The starting design was an antibody Fv modelled against the large ribosomal subunit protein bL9 of a Planctomycetota bacterium, with each variable domain resting on a different helix.

Target: MPAAHQAGRQAGALHGHPELHQLGGAMKLLLQEQVKGLGEPGDVVDVADGYGRNYLLPERLAVPNTPENRRRIETQKLLQLQREAERRELAEAVAKSLKNALLQVYMKAQADGSLYGAVTAAVVVEVVEKAKGLNIEERWVQLEAPLKKIGDYDISLKMPGENACTFKLTVLPEDEA

Starting design: VH: EVQLQESGPSLVKPSQTLSLTCSVTGDSITSAKWSWIRKFPGNKLEYMGYIGKTELTFYHPSLKSRISITRDTSKNQYYLQLNSVTTEDTATYYCARDPLDYWGQGTSVTVSS VL: DIVLTQSPATLSVTPGDSVSLSCRASQSVYDSLHWYQQKSHESPRLLIKYADTLASGIPSRFSGSGSGTDFTLSINSVETEDFGMYFCQQGLTQLVTFGGGTKLEIK

This is the structural model for those sequences.
Amino acid sequence: MPAAHQAGRQAGALHGHPELHQLGGAMKLLLQEQVKGLGEPGDVVDVADGYGRNYLLPERLAVPNTPENRRRIETQKLLQLQREAERRELAEAVAKSLKNALLQVYMKAQADGSLYGAVTAAVVVEVVEKAKGLNIEERWVQLEAPLKKIGDYDISLKMPGENACTFKLTVLPEDEA
Amino acid sequence: EVQLQESGPSLVKPSQTLSLTCSVTGDSITSAKWSWIRKFPGNKLEYMGYIGKTELTFYHPSLKSRISITRDTSKNQYYLQLNSVTTEDTATYYCARDPLDYWGQGTSVTVSS
Amino acid sequence: DIVLTQSPATLSVTPGDSVSLSCRASQSVYDSLHWYQQKSHESPRLLIKYADTLASGIPSRFSGSGSGTDFTLSINSVETEDFGMYFCQQGLTQLVTFGGGTKLEIK
């Protein structure tokens, strides 16, 4: 996005034109994306003509406020809320299943306990999926750095809807596979 | 564009091992989970298992004793081995990228004497 | 195992008709339910992901709805290229399962 502003700066170029301000006055637009300091999808906003014509409309952040566009945006908003609710419900189920769980993974390790590879977020996801039979997303795994030694670790997940949980992961040395 | 292509024999005798190769282009074999699915006569689909980004595998419980899924990153291929086949293993076998958004064309395998 | 039951098994229609195909899960799969089309001698093609989201390149006459255990695939104004098999698939669990399919055929 070219240096986009929630409140456009284009109005400055039009100062000193009282009649142009009146002709270009405020226009009512329907937001289809969140615009910081202005509103949320579905909000009808009054904005200066230049801001609307030269920023909101070209950047597709807003559309003309017509009955057709209002219905379309309202439908999109309801579908978005429904998907968010389903994602939240799934996150709650995952958190309940994993709360205080004790999981294990076998990794190839050197004699000093150093892993040949590492336990990454991807490894954590696949361990959880295998242990619990449920798919989780990599971005939920809160891992500051890949784990590089055998041992016991606390693994945290942060999921949609303020769902979070911690479970224990024991990294064990693998026999020659 | 991601493309998958199965290859292997079309006829296998009972008690032998079925071996199939999936060749992948347009994506790295290490960037996703890669699955095998089969379709029996009568249009029943069965998810056989996968090999994950980390080479961890998952297998259908009914196949666990005789299935192996492996990969070769240098060839960008992954493989199905199914041991001790019977006529009940006759099916069209597909390779696919998880979450099953790209499929191979499928390869028909008949198990018969 | 999560069992997916599709109905009807066969649906005979004339091009231009609008139809709905049902998929019922034995337990909640939340929104992790996907729809595929498979024509004769072709591999399955993803139509709908996560119950209601069209896959890339799929015509807008296809739509999906539902959540939990009860899901519907709708085709508005069936075209001749739409005839074939339709499968639902749940992706909630590691053991992925498919429905038995609905055959959409010309009346």
């Amino acid at each position: 996005m070219p240096a986009a502003h929630q409140a456009g700066r284009q109005a400055g170029a039009l100062h000193g034109h009282p009649e142009l301000h009146q002709l270009g006055g405020a226009m009512k637009l329907l937001l289809q994306e969140q615009v910081k300091g202005l509103g949320e999808p579905g909000d009808v906003v009054d904005v200066a003509d230049g801001y609307g014509r030269n920023y909101l409309l070209p950047e597709r952040l807003a559309v003309p406020n017509t009955p057709e566009n209002r219905r379309r945006i309202e439908t999109q908003k309801l579908l978005q809320l429904q998907r968010e609710a389903e994602r939240r419900e799934l996150a709650e189920a995952v958190a309940k299943s994993l709360k205080n769980a004790l999981l294990q993974v076998y990794m190839k390790a050197q004699a000093d306990g150093s892993l040949y590879g590492a336990v990454t977020a991807a490894v954590v996801v696949e361990v959880v999926e295998k242990a619990k039979g449920l798919n989780i997303e990599e971005r939920w795994v809160q891992l500051e750095a890949p784990l590089k030694k055998i041992g016991d670790y606390d693994i945290s997940l942060k999921m949609p809807g303020e769902n979070a949980c911690t479970f224990k992961l024991t990294v064990l040395p693998e026999d020659e596979a | 564009e991601v493309q998958l292509q199965e290859s292997g024999p079309s006829l296998v005798k009972p008690s032998q091992t079925l071996s199939l190769t999936c060749s992948v282009t347009g994506d790295s074999i290490t960037s996703a989970k890669w699955s095998w699915i089969r379709k029996f006569p009568g249009n029943k689909l069965e998810y056989m298992g996968y090999i994950g980004k980390t080479e961890l595998t998952f297998y259908h419980p009914s196949l666990k004793s005789r299935i192996s899924i492996t990969r070769d990153t240098s060839k960008n291929q992954y493989y199905l081995q199914l041991n001790s086949v019977t006529t009940e293993d006759t099916a069209t076998y597909y390779c696919a990228r998880d979450p099953l958004d790209y499929w191979g064309q499928g390869t028909s395998v008949t198990v018969s004497s | 195992d999560i069992v997916l039951t599709q109905s009807p098994a066969t649906l005979s229609v004339t091009p231009g008709d609008s139809v709905s195909l049902s998929c019922r899960a034995s337990q909640s799969v939340y929104d992790s339910l996907h729809w595929y089309q498979q024509k004769s001698h072709e591999s399955p093609r993803l139509l709908i992901k996560y119950a209601d989201t069209l896959a890339s390149g799929i015509p807008s006459r296809f739509s999906g709805s539902g959540s939990g255990t009860d899901f519907t695939l709708s085709i508005n104004s069936v075209e001749t290229e739409d005839f074939g098999m339709y499968f639902c698939q749940q992706g909630l669990t590691q053991l992925v399962t498919f429905g038995g399919g609905t055959k959409l055929e010309i009346k």

The structures and outcomes that follow are computed predictions, plausible but never checked by measurement. Numbering runs sequentially along each chain. Binder residues are marked HC (heavy chain) or LC (light chain), and unmarked residues belong to the target.

HC Lys33 formed a salt bridge with Glu129, while CDR-H2 covered Ala122, Val123 and Glu126 of the same helix. CDR-L1 and CDR-L2 met the helix bearing Arg83, Glu86, Glu89 and Leu90, and CDR-L3 followed the loop from Gly133 to Asn135. This design served as the initial lead.

The first design carried LC T93I, at a threonine that only grazed that loop. As to this edit, predicted binding was essentially unaffected, and the lead stayed. The isoleucine packed on Gly133 and its backbone bonded to Asn135, but LC Leu92 lost Leu134, so gain and loss may have cancelled.

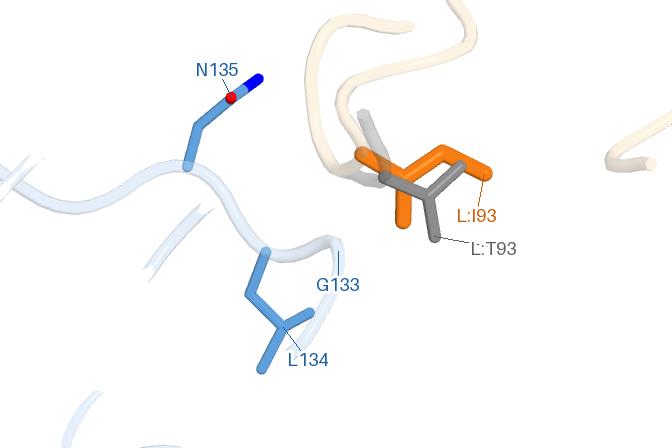
LC T93I is shown beside Gly133, Leu134 and Asn135, with the old side chain gray, the new one orange and target residues blue. Dashes in these pictures mark polar contacts in a single prediction; the description keeps to bonds found in a majority of the models.

The next design paired HC K53L with LC L92A. The lysine had a backbone hydrogen bond to Glu126 and a salt bridge to Glu138; the leucine touched Leu90 and Leu134 and bonded backbone to backbone with Asn135. The pair was computed to be unfavorable and was dropped. No reliable pose emerged, so neither the lost charge nor the lost hydrophobic bulk could be singled out.

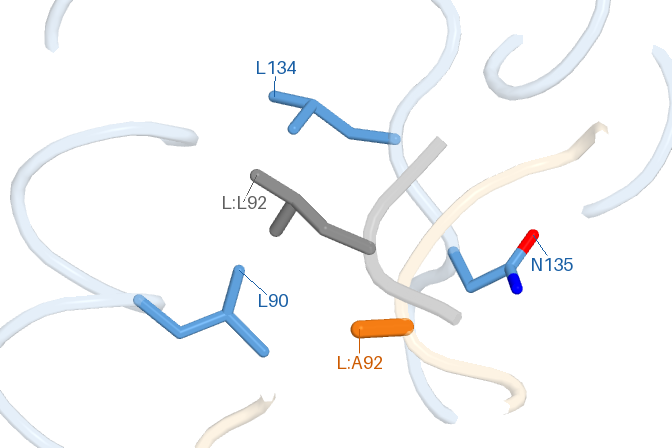
LC L92A is shown with Leu90, Leu134 and Asn135.

LC D31N and LC Y50W replaced an aspartate lying against Glu86 and a tyrosine that brushed Arg87. With both introduced, the predicted verdict was severe impairment. The model could not place this variant with confidence, leaving the cause open.

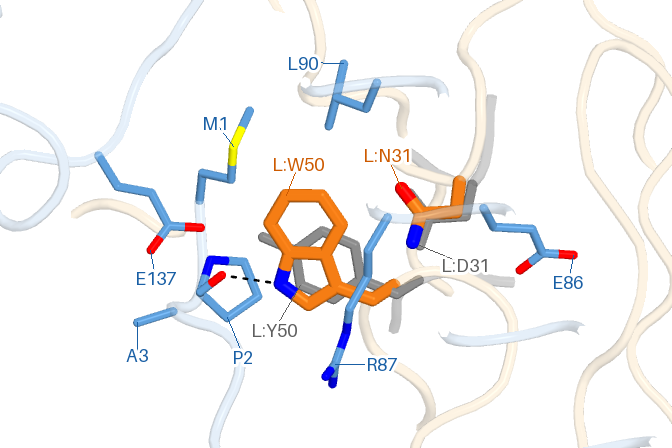
LC D31N and LC Y50W appear with target residues including Glu86, Arg87, Leu90 and Glu137.

LC G91D altered a glycine whose backbone bonded to Asn135. Predicted binding trailed that of the current lead by far, with no dependable pose. A carboxylate may be costly to bury beside this largely acidic surface.

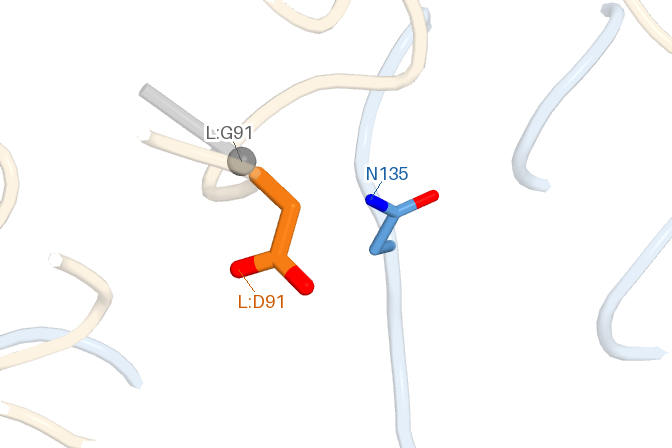
LC G91D is shown next to Asn135.

LC Y30L replaced the CDR-L1 tyrosine lying on Glu89 and Leu90. Here modelled binding suffered badly, and the pose became uncertain. Leucine perhaps could not reproduce the ring's broad, flat contact.

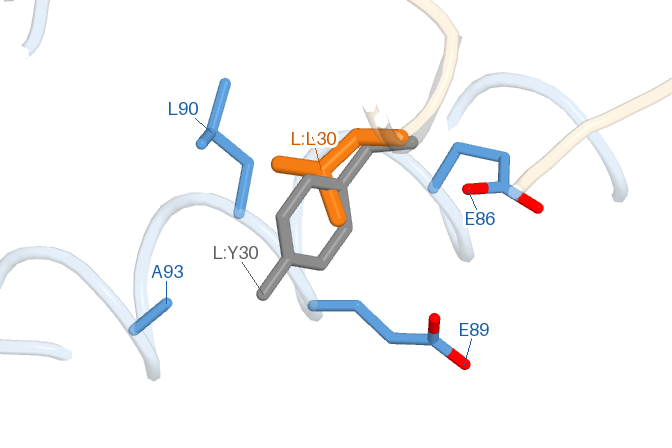
LC Y30L, laid onto the earlier pose, is shown with Glu86, Glu89, Leu90 and Ala93.

LC Y30Q removed the same ring from Glu89 and Leu90. The computed effect was close to none, and the lead was retained. However, the binder sat differently, with the glutamine hydrogen bonded to Lys132, so the tie did not show that glutamine could do the tyrosine's job.

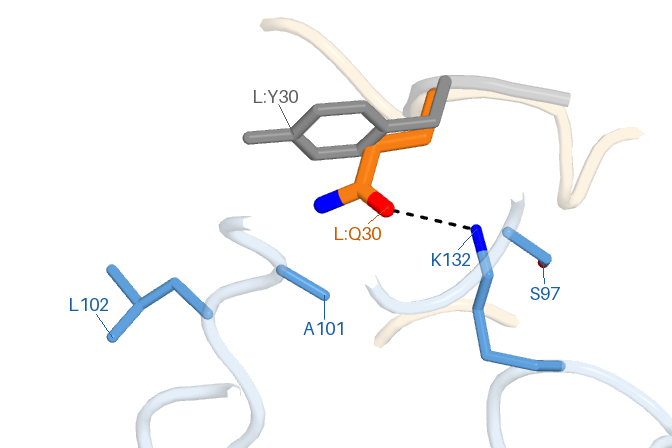
LC Y30Q is shown with Ser97, Ala101, Leu102 and Lys132, the old binder laid onto the new pose.

HC L56W and LC D31Y changed residues that touched Glu126 and Glu86, respectively. The predicted verdict was improvement, and this design became the current lead. The tryptophan spread over Val105, Glu126, Val127 and Lys130, and the tyrosine over Glu86, Arg87 and Leu90. HC Tyr50 gained a hydrogen bond to Glu129, while HC Thr54 left Ala122. Aromatic rings can lie along the aliphatic stems of charged residues, which probably helped, though the credit could not be divided.

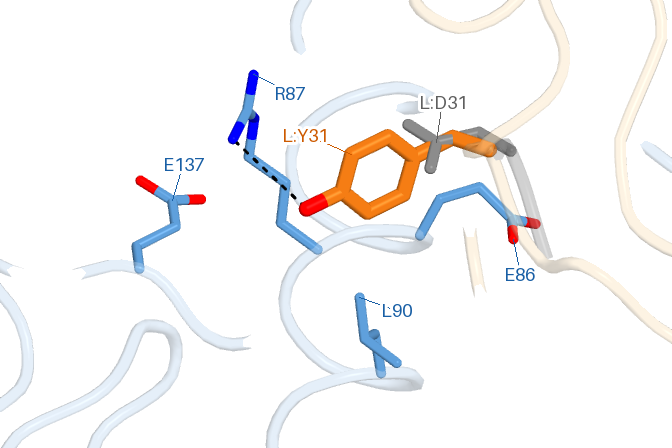
LC D31Y is shown with Glu86, Arg87, Leu90 and Glu137.

LC Y31R and LC L92Y replaced that new tyrosine and the leucine resting on Leu134. Predicted binding fell far short of the current lead, and no trustworthy pose was found. Arginine might have been repelled by Arg87, or tyrosine crowded against the loop.

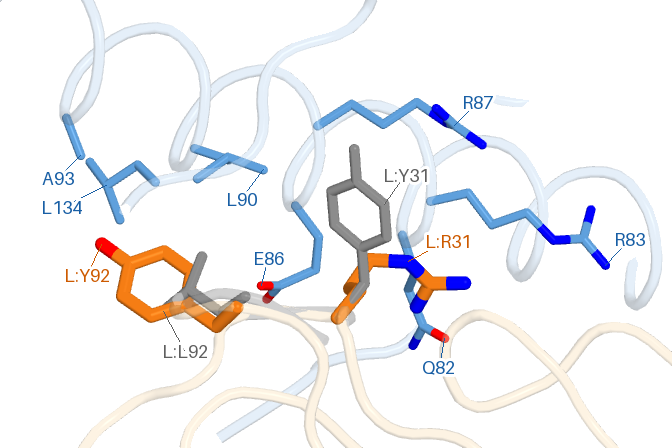
LC Y31R and LC L92Y, laid onto the earlier pose, appear with target residues including Glu86, Arg87, Leu90 and Leu134.

LC T93Q and LC Q94E changed a threonine skimming the loop and a glutamine that packed on Gly133 and bonded to its backbone. For this pair, modelled binding suffered heavily. Without a settled pose, repulsion between the new glutamate and Glu129 remained only a plausible explanation.

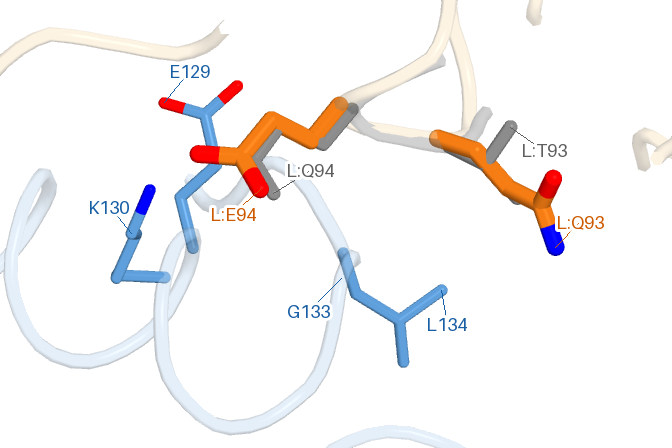
LC T93Q and LC Q94E are shown with Glu129, Lys130, Gly133 and Leu134.

HC G52K and LC T53P altered a glycine just within reach of Glu126 and a threonine with no lasting target contact. The combination was predicted to be unfavorable and was set aside. The lysine packed on Glu126 and paired with Glu129, the proline made no steady contact, and LC Tyr50 and LC Ser67 gained hydrogen bonds. Yet HC Lys53 lost its bond to Glu126, HC Thr54 lost Val123 and HC Trp56 lost Val105. The added salt bridge may have come at the cost of CDR-H2's fit.

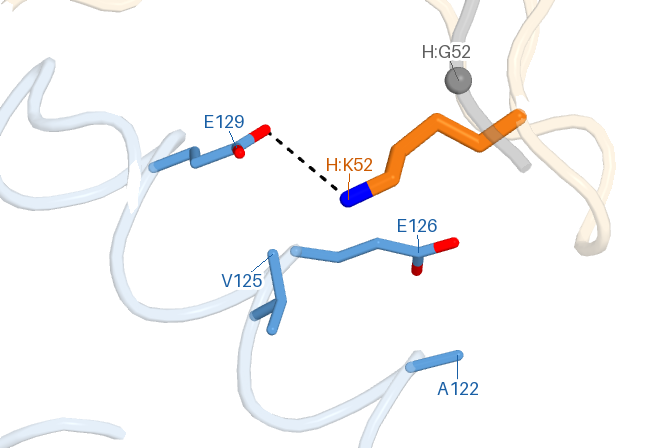
HC G52K is shown with Ala122, Val125, Glu126 and Glu129.

LC Q94R replaced the glutamine on Gly133. Once it was introduced, the computed verdict was improvement, making this the current lead. Arginine kept the Gly133 contacts and also packed along Glu129 and Lys130. Its reach, and perhaps its positive charge near Glu129, appeared to suit this helix end.

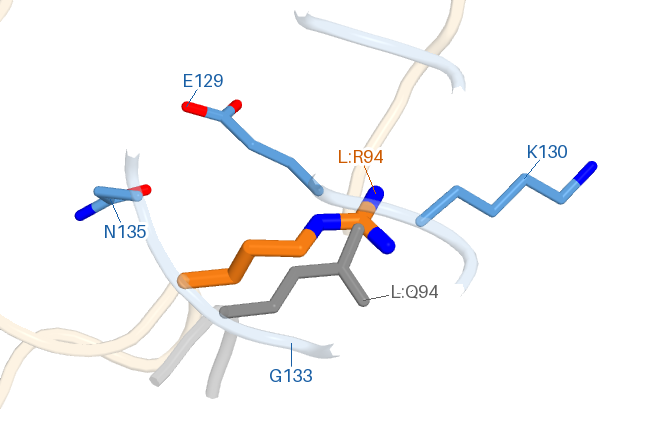
LC Q94R is shown with Glu129, Lys130, Gly133 and Asn135.

HC Y50F and LC G91L changed a tyrosine by then hydrogen bonded to Glu126 and the glycine bonded to Asn135. Predicted binding surpassed that of the current lead, and both edits were kept. The phenylalanine packed on Glu129, and the leucine preserved the backbone bond. HC Trp56 traded Val105 and Val127 for Glu129, HC Thr54 and LC Arg94 gained hydrogen bonds, and HC Lys53 lost its salt bridge. Closer packing around Glu129 may explain the gain. Since leucine was accommodated, the earlier aspartate's trouble at LC 91 was probably charge rather than size.

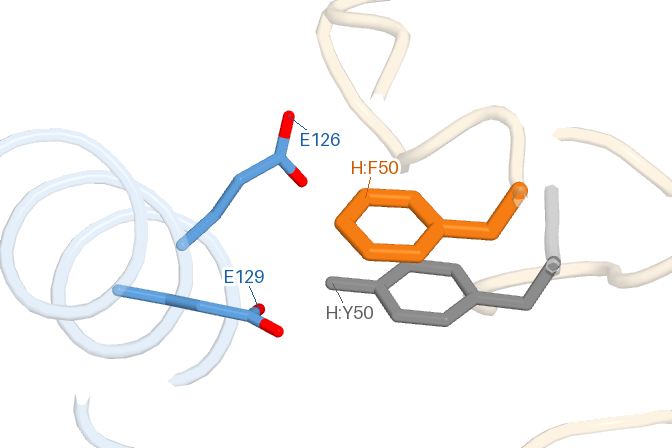
HC Y50F is shown with Glu126 and Glu129.

LC Y31N and LC T93I replaced the ring on Glu86, Arg87 and Leu90 and a threonine whose backbone now bonded to Asn135. On these edits, predicted binding suffered greatly. Both new residues made only glancing contact, and HC Thr54 stopped packing on Glu126, although HC Lys53 regained its salt bridge. T93I alone had been neutral in the starting design, so the lost ring was the likelier cause.

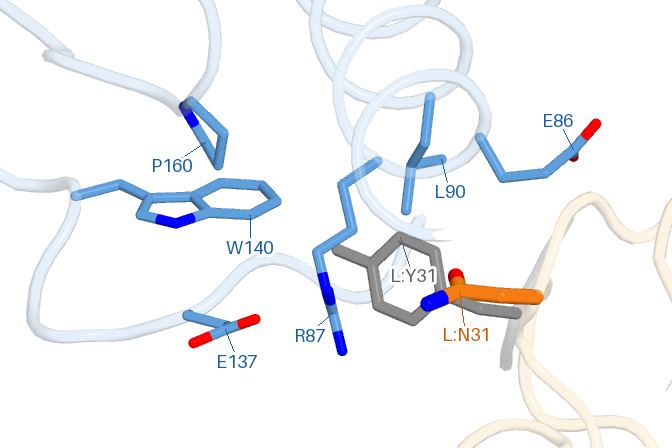
LC Y31N appears with target residues including Glu86, Arg87, Leu90 and Glu137.

LC Y30H and LC T93M changed the tyrosine on Glu89 and Leu90 and that same threonine. Together they were computed to be unfavorable. Histidine kept the packing and bonded to Glu86, while methionine kept the backbone bond and reached Leu134. Across the interface, HC Thr54 and HC Trp56 lost their packing on Glu126, which HC Lys53 picked up. The local contacts did not explain the decline.

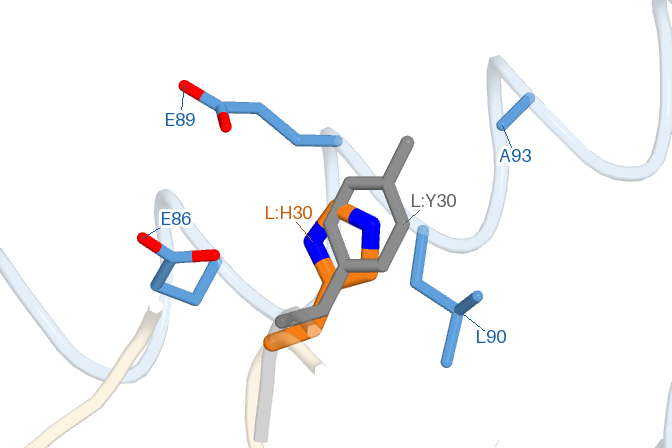
LC Y30H is shown with Glu86, Glu89, Leu90 and Ala93.

HC K53L was then made alone, at a lysine now touching Ala122 and bonded through its backbone to Glu126. The predicted verdict was improvement, and the design became the current lead. Leucine kept that bond and packed on Ala122, Val123 and Glu126. With the Glu138 salt bridge already gone, a hydrophobic side chain probably suited this patch better. Its earlier setback could have reflected LC L92A or the different background.

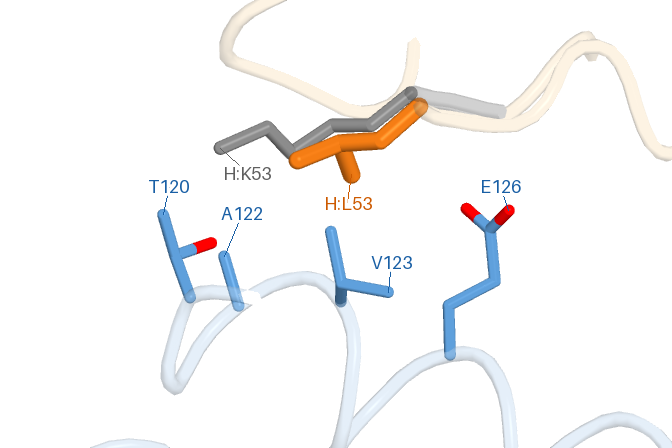
HC K53L is shown with Thr120, Ala122, Val123 and Glu126.

HC W56K and LC Y30F replaced the tryptophan on Glu126, Glu129 and Lys130 and the tyrosine on Glu89 and Leu90. Modelled binding lagged far behind the current lead. Phenylalanine retained the packing, but lysine only grazed Glu126 and Glu174, and HC Leu53 and HC Thr54 each lost a contact with Glu126. This pointed toward the missing tryptophan, without clearing Y30F.

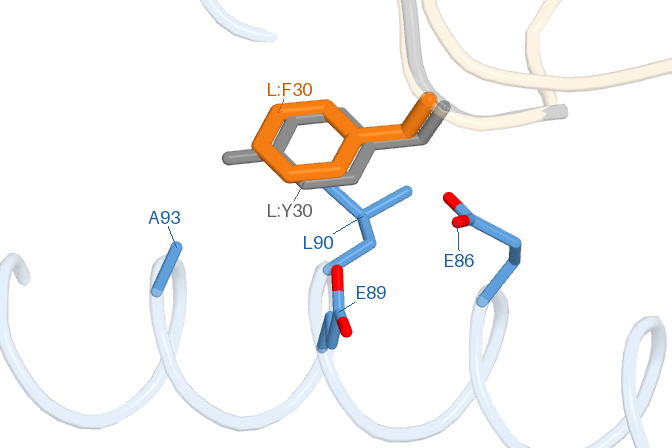
LC Y30F is shown with Glu86, Glu89, Leu90 and Ala93.

LC Y30R again replaced the ring on Glu89 and Leu90. In this case predicted binding suffered, and the lead stood. Arginine formed a salt bridge with Glu89, but LC Tyr31 lost Arg87, Leu90 and Glu137 as it and LC Tyr50 picked up Arg83. The ion pair apparently could not repay the lost packing.

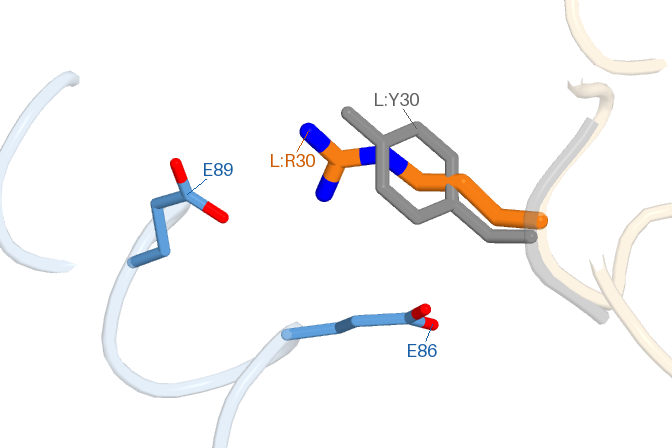
LC Y30R is shown with Glu86 and Glu89, the old binder laid onto the new pose.

The best design overall carried HC Y50F, K53L and L56W with LC D31Y, G91L and Q94R. It was predicted to bind far better than the start, with a confidently modelled interface.

Final design: VH: EVQLQESGPSLVKPSQTLSLTCSVTGDSITSAKWSWIRKFPGNKLEYMGFIGLTEWTFYHPSLKSRISITRDTSKNQYYLQLNSVTTEDTATYYCARDPLDYWGQGTSVTVSS VL: DIVLTQSPATLSVTPGDSVSLSCRASQSVYYSLHWYQQKSHESPRLLIKYADTLASGIPSRFSGSGSGTDFTLSINSVETEDFGMYFCQQLLTRLVTFGGGTKLEIK

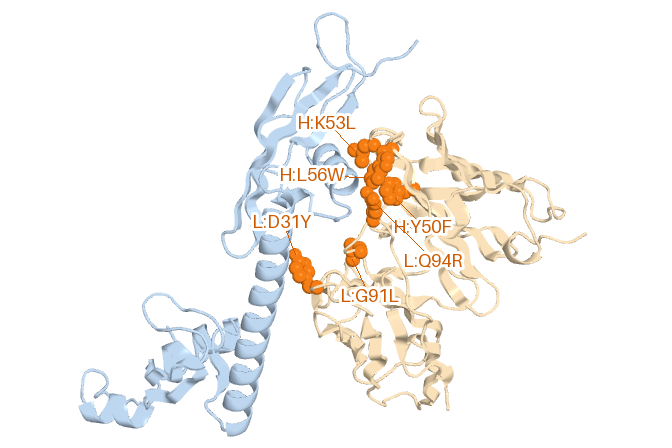
The final complex is shown with the target pale blue, the binder pale orange and side chains that differ from the start as orange spheres.

For this target, the predictions favored broad packing across two highly charged helices. On the helix from Ala122 to Lys130, that meant leucine at HC 53 and tryptophan at HC 56, supported by hydrogen bonds from HC Thr54 and the HC Lys33 salt bridge. On the other helix it meant tyrosines at LC 30 and 31 over Leu90, with LC Asp52 pairing with Arg83 and Arg87. Along the loop, the models favored backbone hydrogen bonds from leucine at LC 92 and arginine at LC 94. HC Phe50 and LC Leu91 were supported only as a pair.

The predictions argued against acidic residues at LC 91 and probably LC 94, against giving up the interface's tyrosine and tryptophan rings at LC 30, LC 31 and HC 56, and against adding a positive charge simply because a glutamate lay nearby, especially where it displaced existing packing.